The target was the hydrogenase maturation factor HypA from Chloroflexota: MTIARSIIDIAIAAAEKAGARRVTRVNVIAGELRGIIPLQLTYCFGLMAENTIASGAQLGLEIVPVSGKCRRCDETFVVKEYRYICPKCQSEDVQTVSGTELRVKDIEVE

The starting design was a minibinder of 93 residues: SIPDELINGGEYSRKTYTIENEEGIIIESEIFLDKREGKARAIIRLRTPSGEVYEVDMEEDIDVDELSDDEIRDEMEYLVVDAVNEVIYKAQQ

Predicted starting complex, target first:
């Protein structure tokens, strides 16, 4: 519920600043490490949007995969099954470089 | 949010809510508060585009005499989220 509340508050504030009367879509970027269940977030978003200018708005959700950068050989790779092992040199010295994002990308309004 | 009509209603109140996602999955909800019995209930149905239906019916005790309206709202939100999670889990099996 907290994530859905934050998304709605951001979307409504942005729409009001733009002088819009209604929010029709909110597009969100979320890292895989956030553990978001898309259908659950869609449900919670819709329920919390009732009786606001975002009522009936669609929720778009883009999941960003976990990626890492090997500190030994500089290889960037997608981390599968939480295995932080460089596929090129097998080093475990890996920096996470994506997968923790959570932000509103944009909104569509009327 | 859990509508004020449940919190501010009479001894027994019912709210329905329906959402459809981009894939055509429909979630239909019935949310109840029984102040006399001190119970909250959520019946959640998930309908797939192919016509499959999954249902969850969850209930919890709500201490309406001890809790503020905001606390009752929070408890009911947790119940609804738990029920939605369960119906999604069923649909994935």
């Amino acid at each position: 519920m907290t994530i859905a509340r934050s998304i709605i508050d951001i979307a409504i504030a942005a729409a009001e600043k733009a002088g819009a009367r209604r929010v029709t879509r909110v597009n969100v970027i979320a890292g895989e490490l956030r553990g978001i269940i898309p259908l659950q977030l869609t449900y919670c978003f819709g329920l919390m949007a009732e009786n606001t200018i975002a009522s009936g708005a669609q929720l778009g959700l883009e999941i960003v995969p976990v990626s890492g950068k090997c500190r030994r050989c500089d290889e960037t790779f997608v981390v599968k099954e939480y295995r932080y092992i460089c596929p090129k040199c097998q080093s475990e010295d890996v920096q996470t470089v994506s997968g923790t994002e959570l932000r509103v990308k944009d909104i569509e309004v009327e | 949010s859990i509508p004020d009509e449940l919190i501010n209603g009479g001894e027994y109140s019912r709210k329905t809510y329906t959402i459809e996602n981009e894939e055509g999955i429909i979630i239909e909800s019935e949310i109840f508060l029984d102040k006399r019995e001190g119970k909250a209930r959520a019946i959640i149905r998930l309908r797939t585009p192919s016509g499959e239906v999954y249902e969850v019916d969850m209930e919890e005790d709500i201490d309406v005499d001890e809790l503020s309206d905001d606390e009752i709202r929070d408890e009911m939100e947790y119940l609804v989220v738990d029920a939605v999670n369960e119906v999604i889990y069923k649909a994935q099996q």

The site on HypA centred on a helix carrying Leu39, Gln40, Tyr43, Cys44, Gly46, Leu47 and Met48. Loops on either side added Ile37, Glu50 and Asn51, and the beginning of the chain supplied Met1, Thr2 and Arg5. The starting binder met this largely hydrophobic patch with its first two strands and its second helix. Every structure and binding outcome here was predicted by computation, not measured. Each step altered the working design, meaning the best variant up to that point.

Step 1 made Asp74Glu in the binder's second helix, and the binder was predicted to bind about equally well. Neither side chain held a steady contact with the target in this comparison, so lengthening the acid apparently offered nothing. The starting sequence remained the working design.

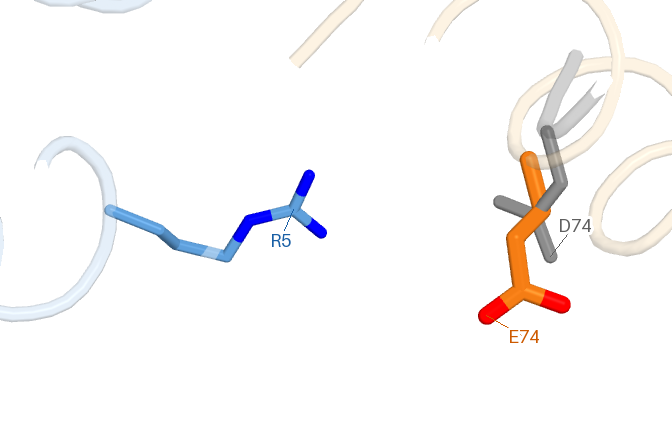
Asp74Glu near target Arg5, with the old side chain in gray, the new one in orange and the target in blue. Here and below, any dashes link polar atoms that lie close in one sampled model; some don't hold up in repeat predictions, and the text doesn't count them.

Step 2 combined Glu77Thr, Val81Glu and Asn85Tyr in the same helix: a probable improvement in computed binding. Position 77 gave up packing on target Met1 and a salt bridge with Arg5, leaving threonine just grazing Met48. Position 81 also left Met1, and its backbone formed a hydrogen bond to target Gln40. Position 85 exchanged its contacts with Gln40 for packing against target Ile37. This step alone could not divide the credit, and all three mutations were carried forward.

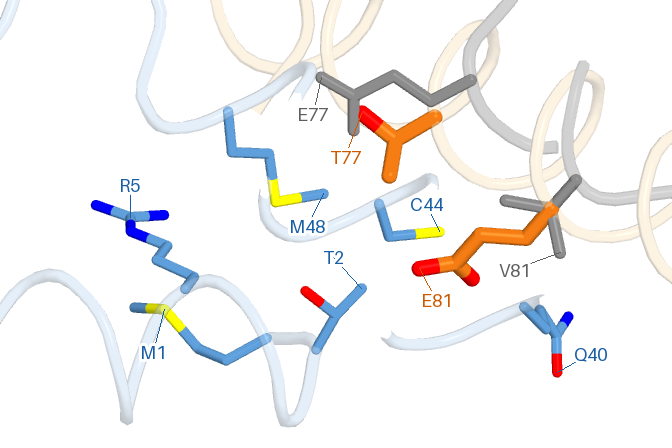
Val81Glu and Glu77Thr with target Met1, Thr2, Arg5, Gln40, Cys44 and Met48.

In step 3, the reversion Tyr85Asn weakened the predicted association relative to the working design. Asparagine only brushed target Ile37 and Gln40, and binder Pro3 lost its contact with target Leu47. This isolated a contribution from Tyr85, probably because its broad ring covered the hydrophobic Ile37 better than a small amide could. Tyrosine stayed.

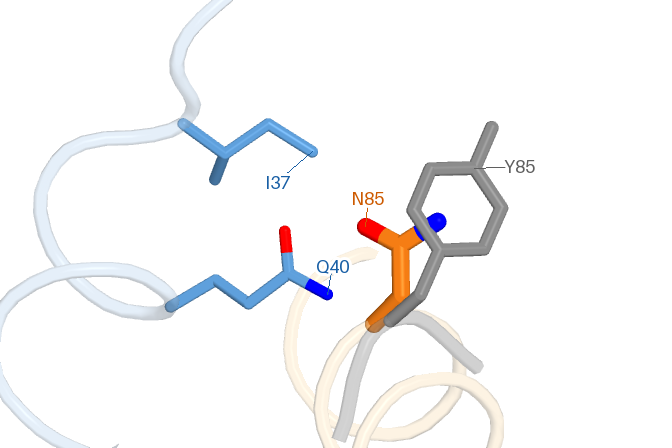
Tyr85Asn beside target Ile37 and Gln40.

With Ile19Lys on the first strand, in step 4, the binder was expected to bind better. Both side chains lay against target Tyr43, as lysine can do with the hydrocarbon stem beneath its charge. The contacts changed elsewhere: binder Glu5 reached target Asn51, and binder Tyr17 gained hydrogen bonds to Tyr43 and the Gly46 backbone while losing one to the Leu47 backbone. Some packing was lost too, so the benefit may have reflected a small resettling of the interface. Lys19 joined the working design.

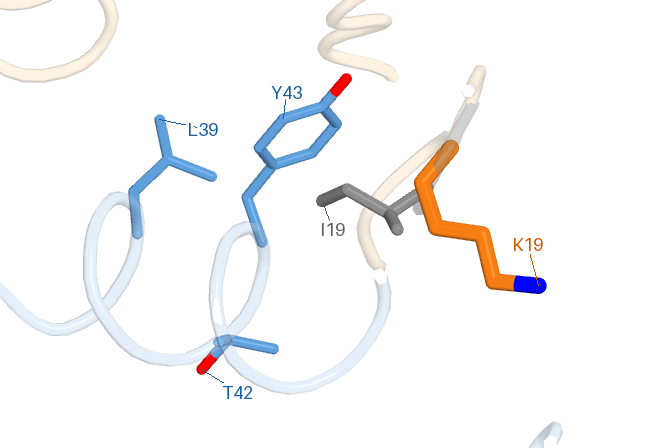
Ile19Lys with target Leu39, Thr42 and Tyr43.

Step 5 was Glu81Leu: a large predicted impairment. Leucine kept the backbone hydrogen bond to target Gln40 and the packing on Cys44, and even added Met1. However, the backbones of binder Tyr17 and Ser29 lost their hydrogen bonds to target Tyr43. A local hydrophobic gain seemed to come at the expense of the strands' fit, and Glu81 was retained.

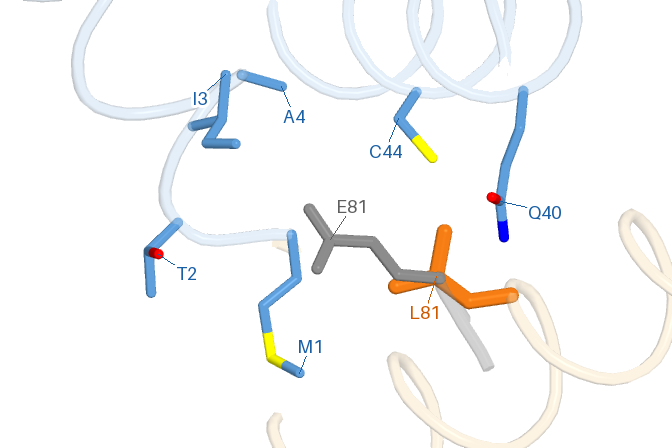
Glu81Leu among target residues including Met1, Gln40 and Cys44.

Compared with the working design, Arg73Val in step 6 greatly weakened the modelled association. Binder Arg73, on the second helix, had rested against target Arg5, so removing one of two neighbouring positive charges might have looked helpful. Yet the valine variant could not be placed reliably on the target. Lost packing or valine's poor fit to helices could have been responsible, and the mutation was dropped.

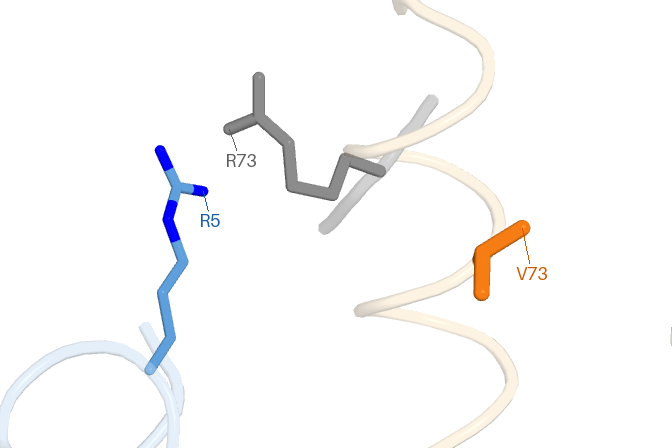
Arg73Val laid onto the earlier design's pose, next to target Arg5.

When step 7 put Ile2Trp into the first helix, predicted binding stayed about the same. Isoleucine had packed against target Leu47 and Glu50, with a hydrogen bond between its backbone and that of Leu47. Tryptophan covered Leu47 and Met48 instead. Binder Lys15 gained a salt bridge with target Glu50 while binder Ser1 lost its contacts, suggesting a roughly even trade. Ile2 stayed.

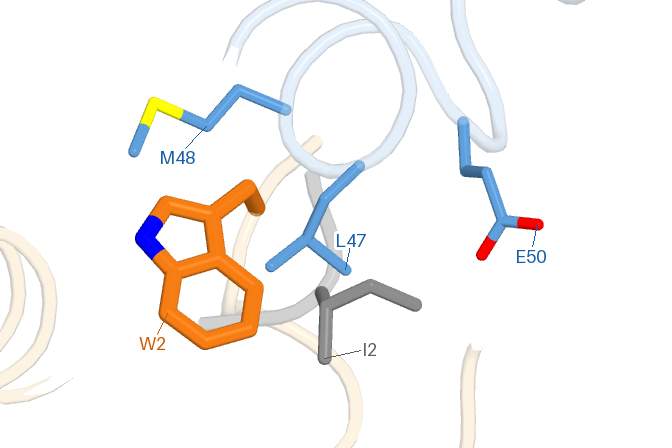
Ile2Trp with target Leu47, Met48 and Glu50.

Step 8 joined Ser1Val, Ile25Leu and Val84Phe: a severe impairment in computed binding. Ser1 had contacted target Met48 and Glu50, Ile25 had met Leu39, and Val84 had nestled among Gln40, Tyr43 and Cys44. No trustworthy arrangement emerged for the variant. Crowding by phenylalanine was plausible, but blame could not be assigned to one mutation, and none was kept.

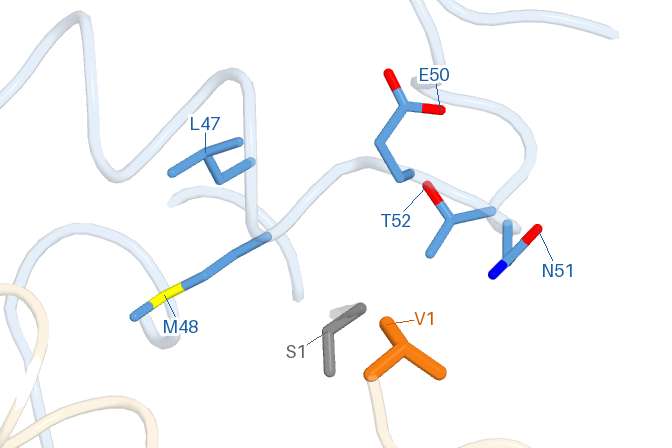
Ser1Val with target Leu47, Met48, Glu50, Asn51 and Thr52.

In step 9, Lys19Thr left the predicted association far weaker than the working design's. Threonine still touched target Tyr43, but binder Glu5 no longer packed on Asn51 and the backbone of binder Tyr17 lost its bond to Tyr43, partly restoring the pattern seen with isoleucine. All three residues at position 19 reached Tyr43, so that contact alone could not explain their ranking. A long, flexible, charged chain may have suited the spot better than either branched one. Lysine remained.

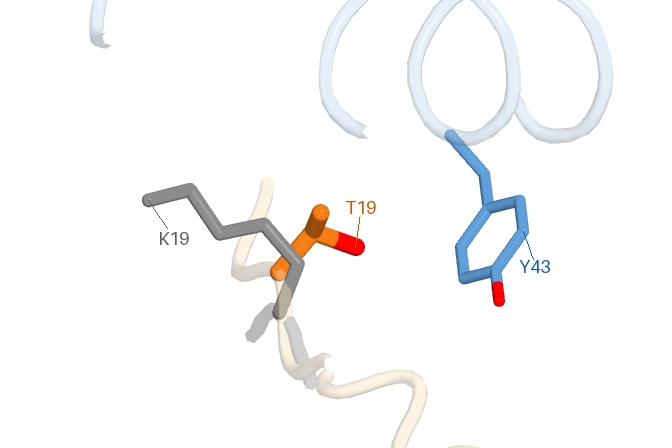
Lys19Thr beside target Tyr43.

With Glu81Gly in step 10, the binder was predicted to bind worse. The hydrogen bond to target Gln40 survived, since it needed only the backbone, but both position 81 and binder Val84 lost contact with target Cys44. Glycine also tends to loosen helices. As leucine had reached Cys44 and still fared badly, glutamate's shape or polarity probably mattered beyond simply filling space, and it was kept.

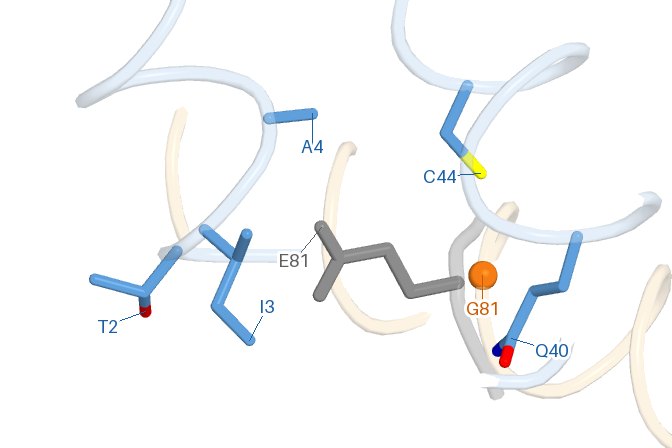
Glu81Gly with target Thr2, Ile3, Ala4, Gln40 and Cys44.

Step 11 brought Ile27Leu, Ile31Val and Val84Trp: a large expected loss of binding. On the second strand, Ile27 had covered target Leu39 and Tyr43, and Ile31 had covered Leu47. The variant had no dependable bound structure. As in step 8, an aromatic ring replaced the compact Val84, hinting at limited room, though the accompanying mutations again prevented a firm conclusion. All three were discarded.

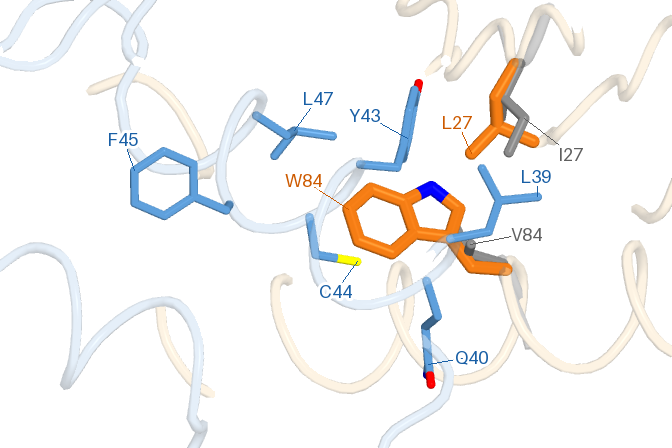
Val84Trp and Ile27Leu laid onto the earlier design's pose, with target residues including Leu39, Gln40, Tyr43 and Cys44.

Against the working design, Thr18Met, Asn21Phe and Glu28Trp in step 12 sharply weakened the computed association. Asn21 had packed against target Leu39, while Thr18 and Glu28 scarcely reached Tyr43. With three large hydrophobic residues added to its strands, the binder found no convincing placement. The contacts did not reveal which was responsible, and the set was left behind.

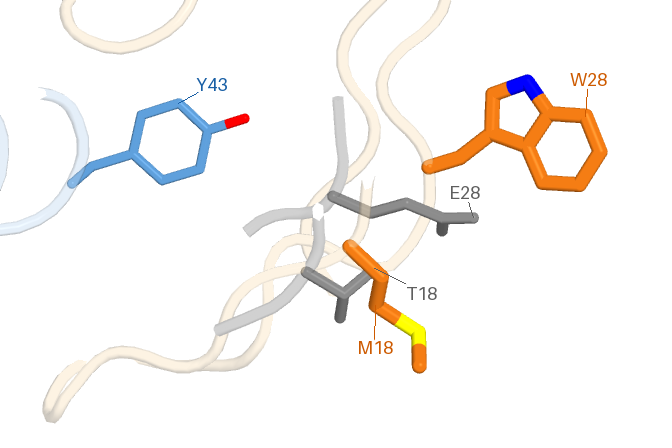
Thr18Met and Glu28Trp near target Tyr43.

After Tyr78Asp in step 13, the binder was expected to bind about as well as before. The tyrosine, on the second helix, had lain against target Met1 and Thr2, which aspartate hardly reached. That packing apparently contributed little, and the working design was unchanged.

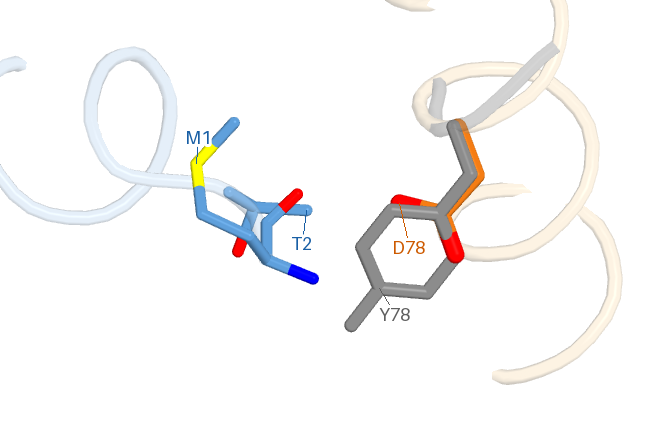
Tyr78Asp beside target Met1 and Thr2.

Step 14 was Glu5Ala in the first helix: a probable wash in predicted binding. Glutamate's hydrogen bond and packing with target Asn51 dwindled to a faint touch, while binder Glu81 gained a hydrogen bond to target Thr2. Polar contacts at an interface's rim compete with water, which may explain why this one was dispensable. Alanine was not adopted.

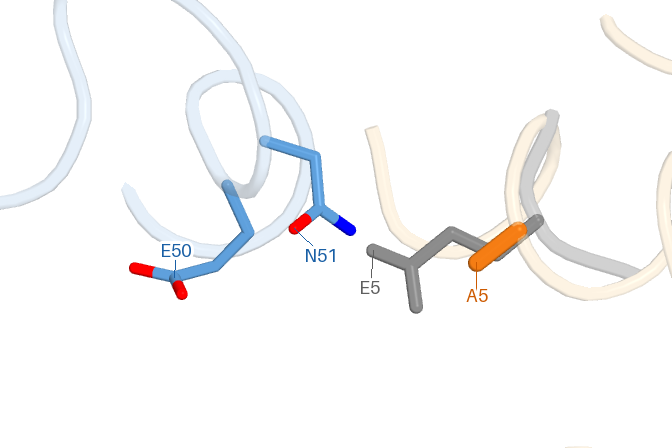
Glu5Ala with target Glu50 and Asn51.

Relative to the working design, Ile25Lys in step 15 greatly weakened the predicted association. Isoleucine had packed against target Leu39 from the second strand, whereas lysine only skimmed it. Binder Ser29 also lost its packing on target Tyr43, and binder Ile2 its backbone bond to Leu47. Unlike position 19, this spot appeared to need a hydrophobic side chain, and Ile25 stayed.

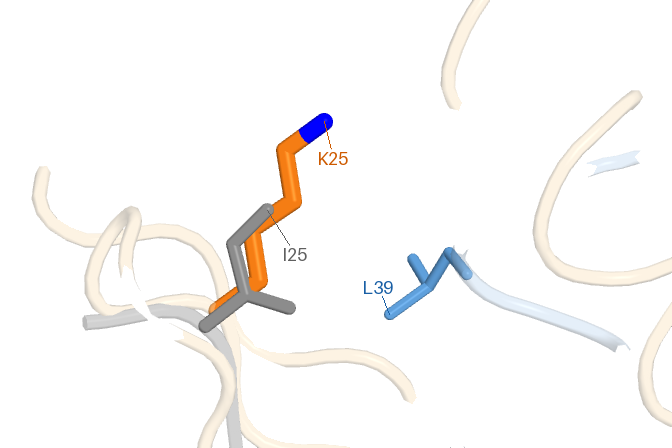
Ile25Lys beside target Leu39.

With Asp70Pro in step 16, modelled binding was about equal. Aspartate had only grazed target Arg5, and proline made no lasting contact. Proline often disrupts helices, but this position lay at the beginning of the second helix, where it is usually easier to accommodate. The working design kept Asp70.

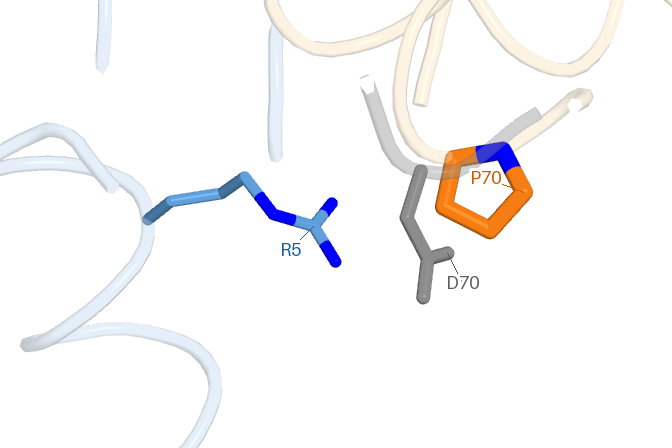
Asp70Pro near target Arg5.

Step 17 made Ser29Gln on the second strand: a major predicted impairment. Serine had packed against target Tyr43 and hydrogen-bonded to it through both backbone and side chain. Glutamine can form hydrogen bonds too, but the variant yielded no reliable complex, perhaps because the longer chain could not fit so close to the ring. Serine was retained.

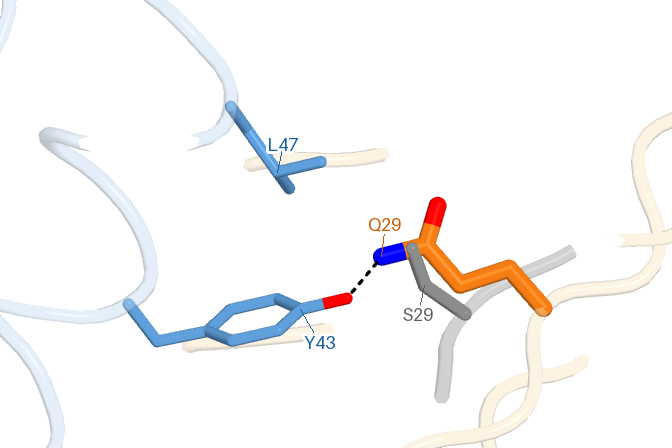
Ser29Gln with target Tyr43 and Leu47.

In step 18, Tyr78Leu did not appreciably alter the computed association. Leucine maintained contact with target Thr2 but let go of Met1. Together with the aspartate result, this suggested a position tolerant of quite different chemistry. Tyr78 remained.

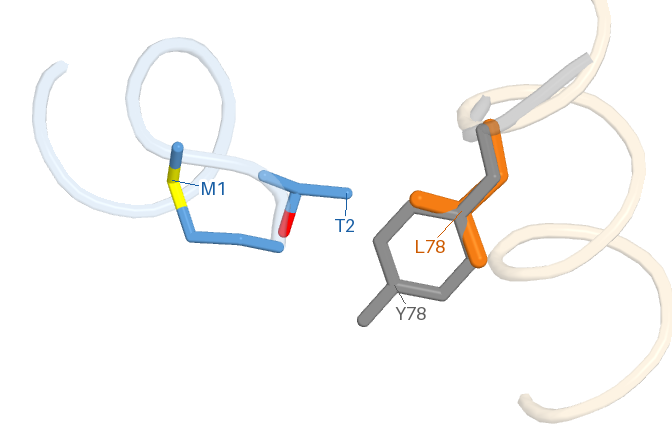
Tyr78Leu beside target Met1 and Thr2.

When step 19 made the reversion Thr77Glu, the binder was predicted to bind better. Glutamate preserved the packing on target Met48 and restored the salt bridge with Arg5, although binder Asp74 lost a bridge to that arginine. The negative charge may also have eased the proximity of binder Arg73 to target Arg5. Glu77 was carried forward, showing that a mutation accepted in a group, as threonine was in step 2, deserves its own test.

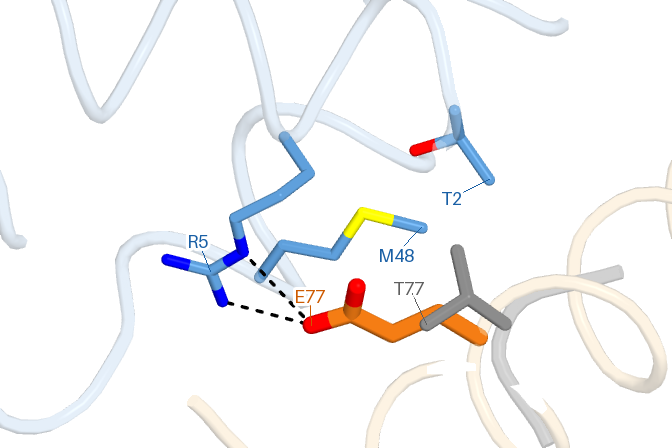
Thr77Glu with target Thr2, Arg5 and Met48.

This gave the best design overall: SIPDELINGGEYSRKTYTKENEEGIIIESEIFLDKREGKARAIIRLRTPSGEVYEVDMEEDIDVDELSDDEIRDEMEYLVEDAVYEVIYKAQQ

It differed from the start by Ile19Lys, Val81Glu and Asn85Tyr, ranked far higher in predicted binding, and had a confidently modelled interface.

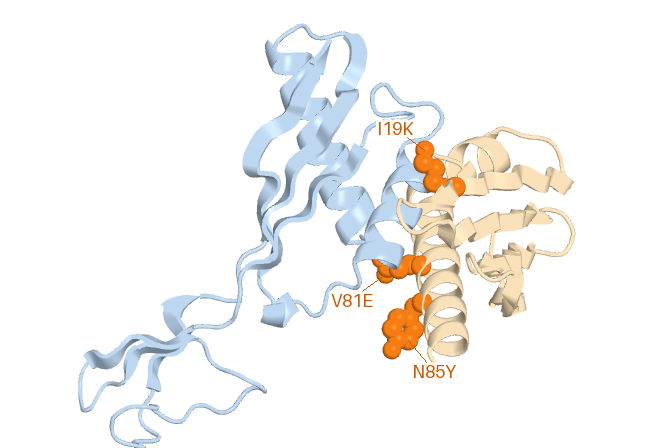
The whole final complex, with the target in pale blue, the binder in pale orange and the side chains of Ile19Lys, Val81Glu and Asn85Tyr as orange spheres.

The predictions favored a binder that fitted closely around target Tyr43 and covered the hydrophobic residues beside it. On the binder's strands, that meant small, hydrogen-bonding Ser29 and long Lys19 at Tyr43, with hydrophobic Ile25 on Leu39. Binder Tyr17, Ile27, Ile31 and Ile88 added to the cover, though none was tested alone. On the second helix, the preferred residues were aromatic Tyr85 at target Ile37, Glu81 by Gln40 and Cys44, and acidic Glu77 at Arg5, with Arg73 kept despite its charge. Binder positions 2, 5, 70, 74 and 78 tolerated the replacements tried without gaining from them. The predictions argued against lysine at 25, glutamine at 29, threonine at 19, valine at 73, leucine or glycine at 81 and, less certainly, a bulky aromatic ring in place of Val84.